# Reading a minibinder's interface with a fungal HD domain protein

The surface in question belongs to a fungal HD domain-containing protein. It is formed by several helices and their neighbouring loops, and mixes small and nonpolar residues with charged ones. A 71-residue minibinder lays its second helix across it, with a little help from its first.

Target sequence: MSKTEQDHGWTAVPLSHSKLLASRPEKKESQPMKVADIPLPDSPLVKAVMAYAKENLREETFHHSMRVFYYGTYTTRTAITTQHFPAWTYSPETYLLTCLLHDIGTSAANLRATYQSFEFYGAQLALALLSSHKSPQAQSEAVAEAIIRHQDLGDTGTITTVGALIQLATVFDNMGANAELVHMRTVENVVEAWPRNGWSGCFAKTIREEIGLKPWCHTTIIDGFAEGVEGNQLMEPYD

Starting binder: HKLSPTEIKIIELLKQLLELIRELDKAKSSPDKNSKSGKKKQKSLEKKIISTKFRLKQAIQQYFHEQEQKQ

In silico complex, binder last:
Amino acid sequence: MSKTEQDHGWTAVPLSHSKLLASRPEKKESQPMKVADIPLPDSPLVKAVMAYAKENLREETFHHSMRVFYYGTYTTRTAITTQHFPAWTYSPETYLLTCLLHDIGTSAANLRATYQSFEFYGAQLALALLSSHKSPQAQSEAVAEAIIRHQDLGDTGTITTVGALIQLATVFDNMGANAELVHMRTVENVVEAWPRNGWSGCFAKTIREEIGLKPWCHTTIIDGFAEGVEGNQLMEPYD
Amino acid sequence: HKLSPTEIKIIELLKQLLELIRELDKAKSSPDKNSKSGKKKQKSLEKKIISTKFRLKQAIQQYFHEQEQKQ
């Protein structure tokens, strides 16, 4: 496996969260981590995408994107303490870019600018933005691939490492699923830094808006999605 | 004789689901079931049931994948 493929998560892992949880090499209890202990990538590319995301996302969505970074990074990364998936390799920059851009298609304007499902259109926007900032093809396509697939939940097949990370982190933040992967003290620290500000209601409204505009959209594959997001008991104390 | 962490997860989710269903039945039989607050409580419980069913399905799938890995 080339360094380029390792850097951008071009490695096949199971799509099924159930298989991932079952296949963990060691089923350790999650350990608490702090936002302050995880360096935030800050290259010129990241700075440009961060500014773009801040300008184009609602505050609640931008906070969600940042929480998804810290939850995903926490579940797979420490050089000293490997918690759940120690064999997975990826660039923190590529994962952060994915987190920042994964919901860019959910703005009111972007939902209406296309017939496409929000994540498919969002991936096109992400490719254009990253290309305009000279992102290498292997990186920009890793981001776009992960955005396309981030709501493609299923029990068979494979996905990229970056795609699996953002799926695990988003279903955790949105529905409270796979909670054994993240310590609750980590949740407390992350939400203190990046408050939810009513995220469950905000995102459920977005889901219903997309489906109302686009009854063919890929979001419909998740049965009862808006209600499941609203019923997130794990995150309710933090909304 | 000890239950696996996944079996414990399934049992706890099933207990949560059954309690939510019991609470929904109670709310539907309440004197204020048709009030604004009574209807809001019923909808909240229904959403929690849907969310809990999602997590329970995943836990059951996880159990079966773990059994397959023992072969």

Every structure and every effect on binding described here comes from a computer prediction, not a measurement. Each step makes substitutions in the current lead, the best binder so far, and is judged against it.

## 1. H65T

The binder's His65 rests against target Ser18 and Lys19 and hydrogen-bonds to Asp155. Can a small threonine do the same job?

The substitution is predicted to impair binding. Thr65 touches Ser18, Lys19 and Ala22 and bonds to Ser18, but seems too short to reach Asp155. Binder residues 58 and 61 also lose their hydrogen bonds to Ser18.

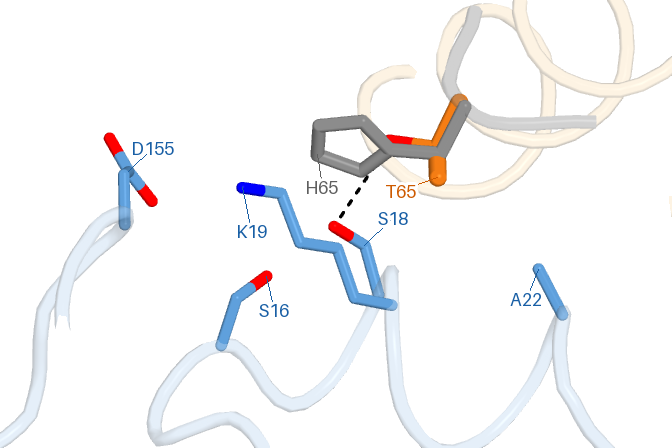
H65T, with the old side chain in gray, the new one in orange, and target residues including Ser18, Lys19 and Asp155 in blue. Each close-up shows one of several predicted models, with close polar atoms joined by dashes; the text goes by what most predictions agree on, which may be fewer bonds.

## 2. F54V/Q58E

Binder Phe54 lies against target Leu153, Met175 and Ala177, while Gln58 makes a backbone hydrogen bond with Ser18. What happens if the first shrinks and the second turns acidic?

The modelled interaction gets much weaker, and the binder can no longer be placed reliably. Lost hydrophobic contact is a plausible cause, but the two substitutions cannot yet be separated.

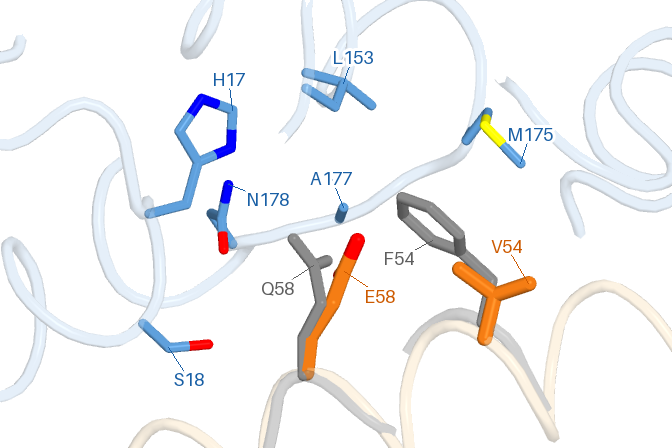
F54V/Q58E laid onto the earlier pose, near target Ser18, Leu153, Met175 and Ala177.

## 3. Q61F

The binder's Gln61 hydrogen-bonds to target Ser18. How does an aromatic ring fare in its place?

It is predicted to be harmless, though no real gain. Phe61 gives up the bond and leans against target Asp155, perhaps trading one modest contact for another.

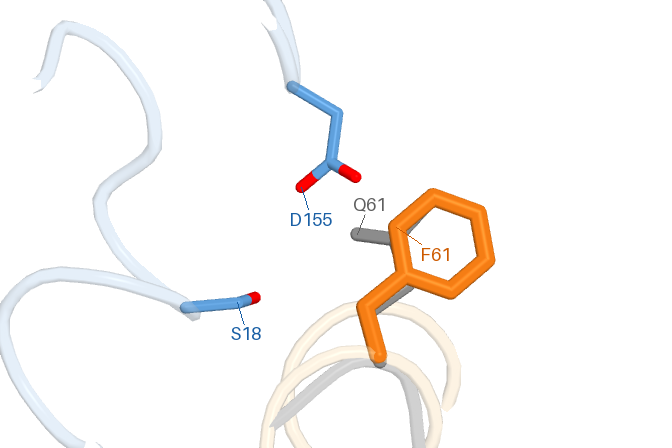
Q61F beside target Ser18 and Asp155.

## 4. F54V

What does valine do alone, replacing the binder ring that meets target Leu153, Met175 and Ala177?

This variant is expected to be a far weaker binder, again without a dependable pose. Valine is hydrophobic too, but probably cannot span the patch. Its effect is enough to account for step 2, leaving Glu58 unjudged.

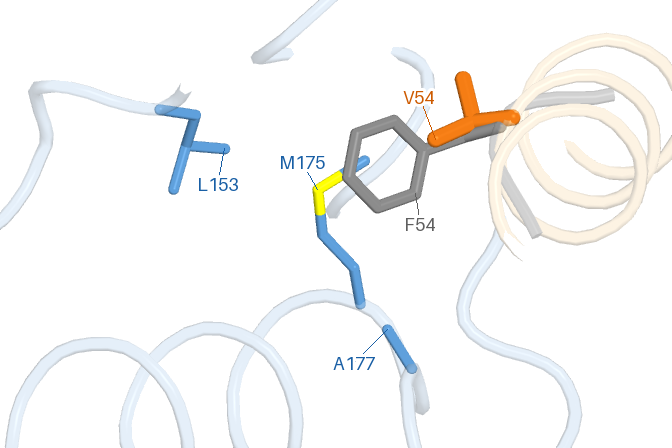
F54V laid onto the earlier pose, with target Leu153, Met175 and Ala177.

## 5. K47I/Q62S

Binder Lys47 lies along target Glu227 and Glu230, forming a salt bridge with the latter, though it sits near the positive Arg208. Gln62 touches target Ser18, Leu21 and Ala22. Will isoleucine and serine suit these sites?

The pair is predicted to be very harmful, and no trustworthy placement emerges. Isoleucine cannot form the salt bridge and serine offers less packing surface, so either could be responsible.

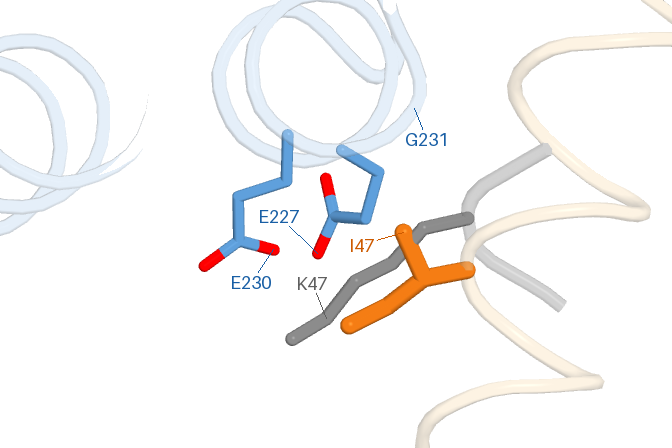
K47I with target Glu227, Glu230 and Gly231.

## 6. Q62E/H65Y

Binder Gln62 meets target Ser18, Leu21 and Ala22, and His65 meets Ser18, Lys19 and Asp155. What follows from adding a negative charge and a larger ring?

Together they are predicted to improve binding, and the variant becomes the current lead. Glu62 keeps the packing and adds salt bridges to target Arg24 and Lys27, despite the nearby acidic Glu180. Tyr65 covers Ser18 and Lys19 without the Asp155 bond. Charge pairing or broader ring contact could explain the gain.

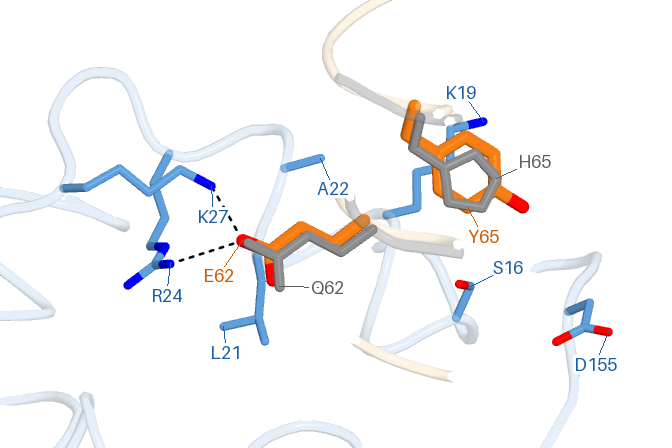
Q62E/H65Y among target Lys19, Leu21, Ala22, Arg24, Lys27 and Asp155.

## 7. K48Y

The binder's Lys48 runs past target Gly231 and Gln233 to a salt bridge with Glu236. Is tyrosine a fair exchange?

It is expected to reduce affinity sharply. Tyr48 touches all three residues and hydrogen-bonds to Glu236, but the charge pairing is gone. Binder Ser51 also loses its bond to Gly228, and Phe54 its contact with Leu153, suggesting that the ring shifts the helix.

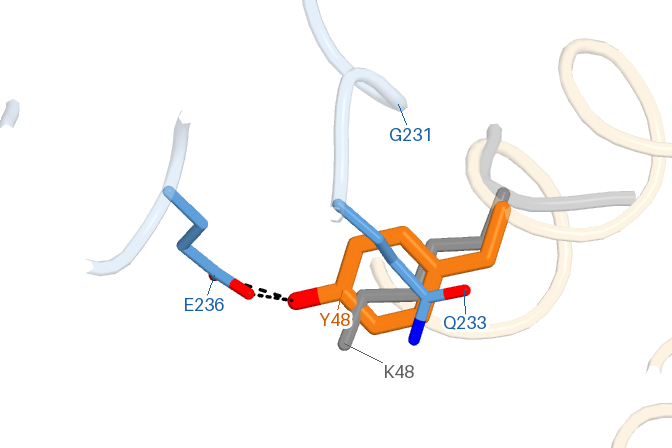
K48Y against target Gly231, Gln233 and Glu236.

## 8. Q58I

Binder Gln58 engages target Ser18 through a backbone hydrogen bond. Does the side chain matter, if it becomes isoleucine?

The modelled interaction gets stronger, so Ile58 joins the current lead. The backbone bond persists, and the contacts offer no clear explanation. A compact nonpolar group may simply sit better near target Leu21 and Ala177.

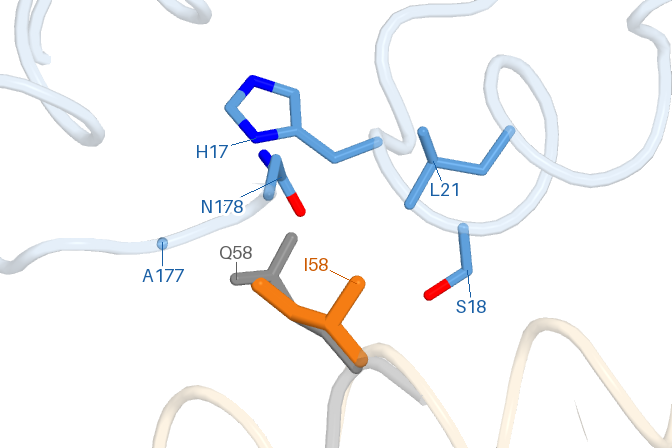
Q58I near target Ser18, Leu21 and Ala177.

## 9. P5D/Y65K

In the current lead, Pro5 of the first helix touches target Lys27, and Tyr65 covers Ser18 and Lys19. How do charged residues fare at both positions?

They are predicted to impair binding severely. Asp5 finds no lasting partner, and Lys65 retains only Ser18. Losing the ring and placing a positive charge near target Lys19 may hurt, but the proline's removal could contribute too.

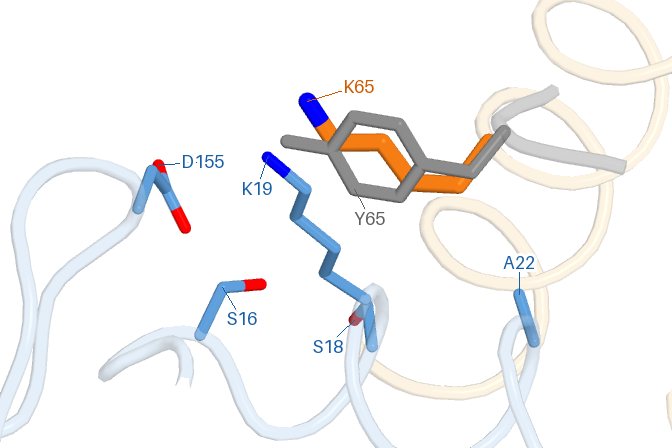
Y65K with target Ser18, Lys19, Ala22 and Asp155.

## 10. I58S/E66R

Binder Ile58 has its backbone bond with target Ser18, while Glu66 touches Ala22 and pairs with Lys27. What do a smaller side chain and a reversed charge bring?

The result is expected to be a much weaker binder. Ser58 keeps the backbone bond, and Arg66 bonds to the target backbone at Leu21, Ala22 and Arg24. However, a salt bridge gives way to like charges near Arg24, and binder Ser51 loses its bond to Gly228. Repulsion, lost bulk at position 58, or both may outweigh the new bonds.

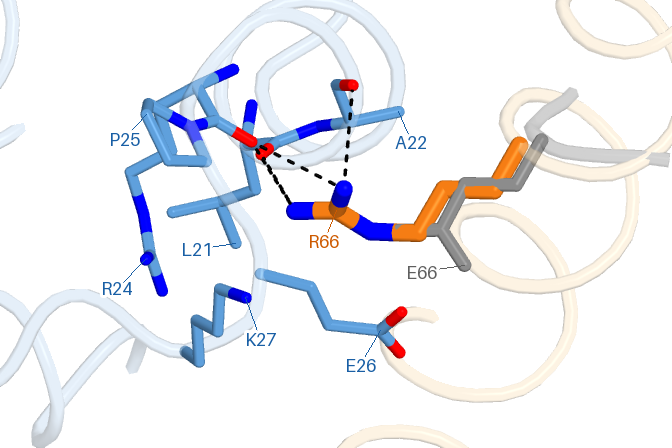
E66R beside target Leu21, Ala22, Arg24, Glu26 and Lys27.

## 11. F54W/E62M

Binder Phe54 occupies the target's Leu153, Met175 and Ala177 patch. Glu62 lies against Ser18, Leu21 and Ala22 and pairs with Arg24 and Lys27. Is there a case for more hydrophobic bulk?

This combination is expected to reduce affinity greatly, and the binder's position becomes uncertain. Tryptophan may crowd the patch, or methionine may suit its polar neighbours poorly; neither is tested alone.

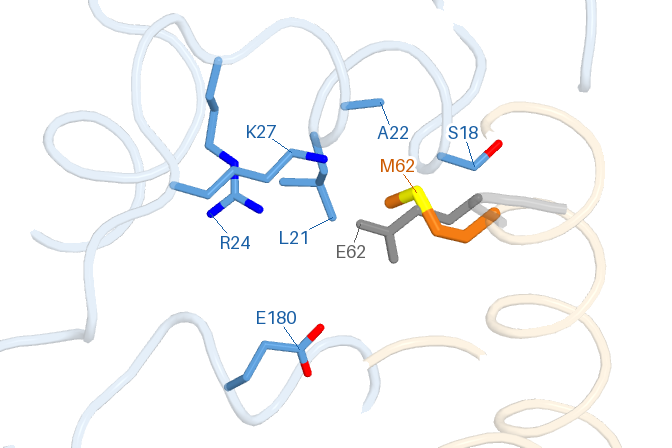
E62M with target Leu21, Ala22, Arg24 and Lys27.

## 12. R55Q/E62Q

Binder Arg55 brushes target Gly176 and Ala177, and Glu62 bridges to Arg24 and Lys27. What if both become neutral glutamines?

Predicted binding is about the same, and the current lead stays. Gln55 still touches Ala177. Gln62 keeps its packing against Ser18, Leu21 and Ala22 without the salt bridges, and binder Glu66 loses its bridge to Lys27. Charge at position 62 therefore looks dispensable, which hints that Tyr65 mattered in step 6.

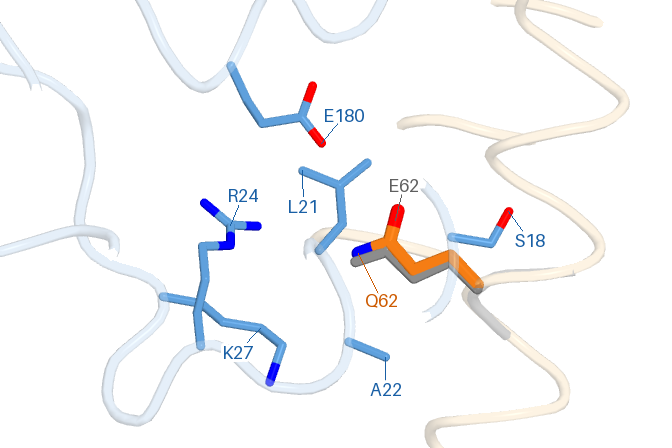
E62Q near target Ser18, Leu21, Ala22, Arg24 and Lys27.

## 13. E62D

Binder Glu62 reaches across target Leu21 and Ala22 to Arg24 and Lys27. Does the same charge work on a side chain one carbon shorter?

Aspartate is predicted to be highly harmful, leaving no convincing pose. Since glutamine is tolerated, reach and packing probably count for more than charge. Aspartate is also less comfortable in a helix.

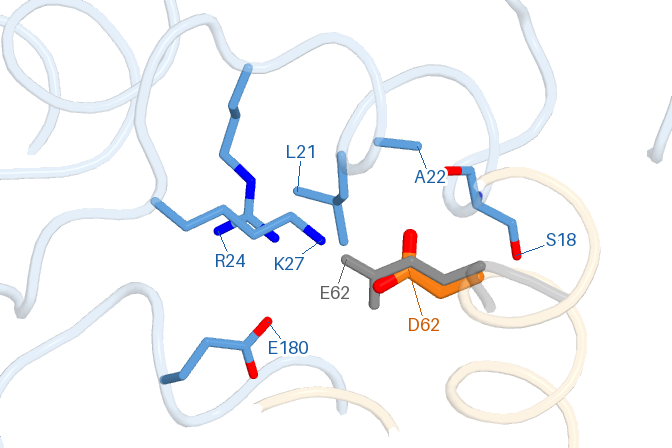
E62D with target Leu21, Ala22, Arg24 and Lys27.

## 14. I58K

Binder Ile58 holds the backbone bond with target Ser18. What would a long, positive lysine do here?

The modelled interaction gets far weaker. Lys58 keeps that bond and even gains a salt bridge to target Asp155, but binder Phe54 loses contact with Leu153. The lysine may disturb the neighbouring hydrophobic packing by more than its salt bridge repays.

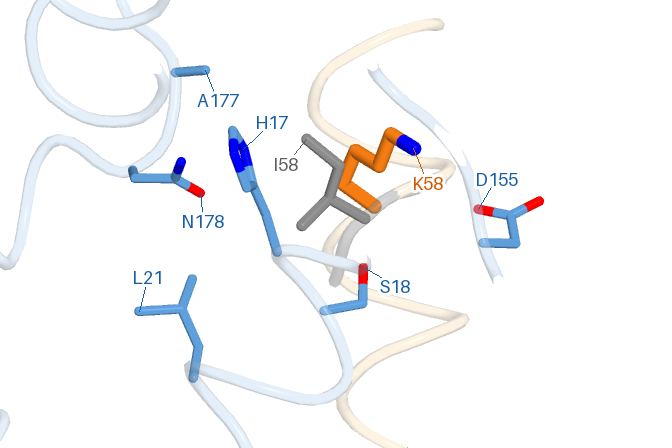
I58K among target Ser18, Leu21, Asp155 and Ala177.

## 15. S51N

The binder's Ser51 nestles against target Gly228 and Gly231, hydrogen-bonding to their backbone and to that of Met175. How does the larger asparagine compare?

It is expected to enhance affinity and is carried into the current lead. Asn51 still touches both glycines and bonds to Met175 and Gly228, but not to Gly231. The contacts alone do not explain the gain; the amide may fill the space or meet the backbone more favorably.

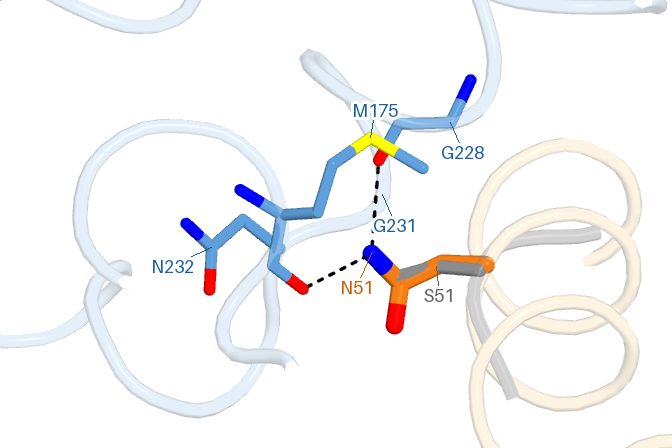
S51N against target Met175, Gly228 and Gly231.

## 16. R55Q

Binder Arg55 now touches only target Ala177. What does glutamine change on its own?

Expected affinity barely moves, so Arg55 stays. Gln55 makes the same contact, suggesting that this position has little need for a positive charge.

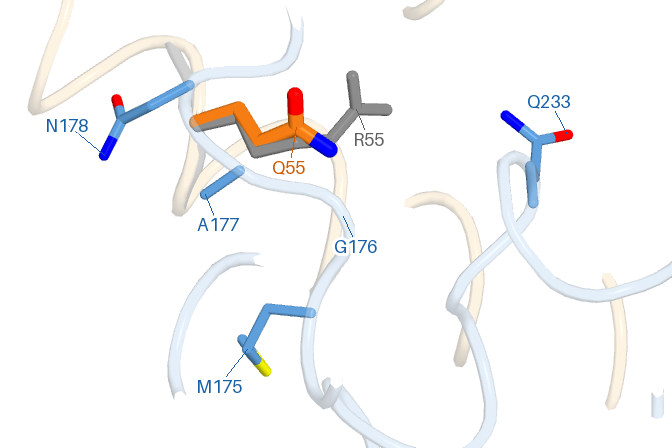
R55Q near target Gly176, Ala177 and Asn178.

## What this target wants

The best design is that of step 15, carrying S51N/Q58I/Q62E/H65Y. It is expected to be a far stronger binder than the starting design, and its interface is modelled with confidence.

Final binder: HKLSPTEIKIIELLKQLLELIRELDKAKSSPDKNSKSGKKKQKSLEKKIINTKFRLKIAIQEYFYEQEQKQ

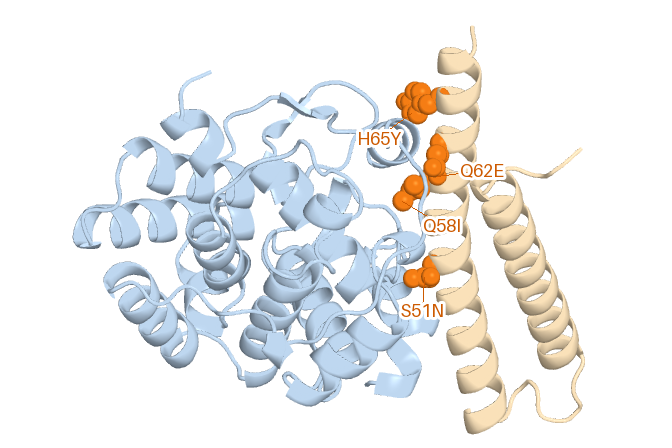
The final complex, with the target in pale blue, the binder in pale orange and the changed side chains as orange spheres.

The predictions favor a hydrophobic centre on the binder's second helix. Phe54 covers target Leu153, Val171, Met175 and Ala177, with Ile58 one turn along, against Ser18. Beside them, Asn51 bonds to exposed target backbone.

At one end, they favor Lys48 paired with target Glu236. At the other, they favor glutamate or glutamine at position 62, long enough to lie against Leu21 and Ala22, and apparently a ring at 65 over Ser18 and Lys19. Lys47 and Glu66, paired with target Glu230 and Lys27, look worth keeping, although neither is changed alone. Positions 55 and 61 appear more forgiving.

The predictions argue against shrinking the side chains at 54, 62 or 65, against tyrosine at 48, and against lysine at 58. A new hydrogen bond or salt bridge is no guarantee of stronger predicted binding, especially when existing contacts are lost along the way.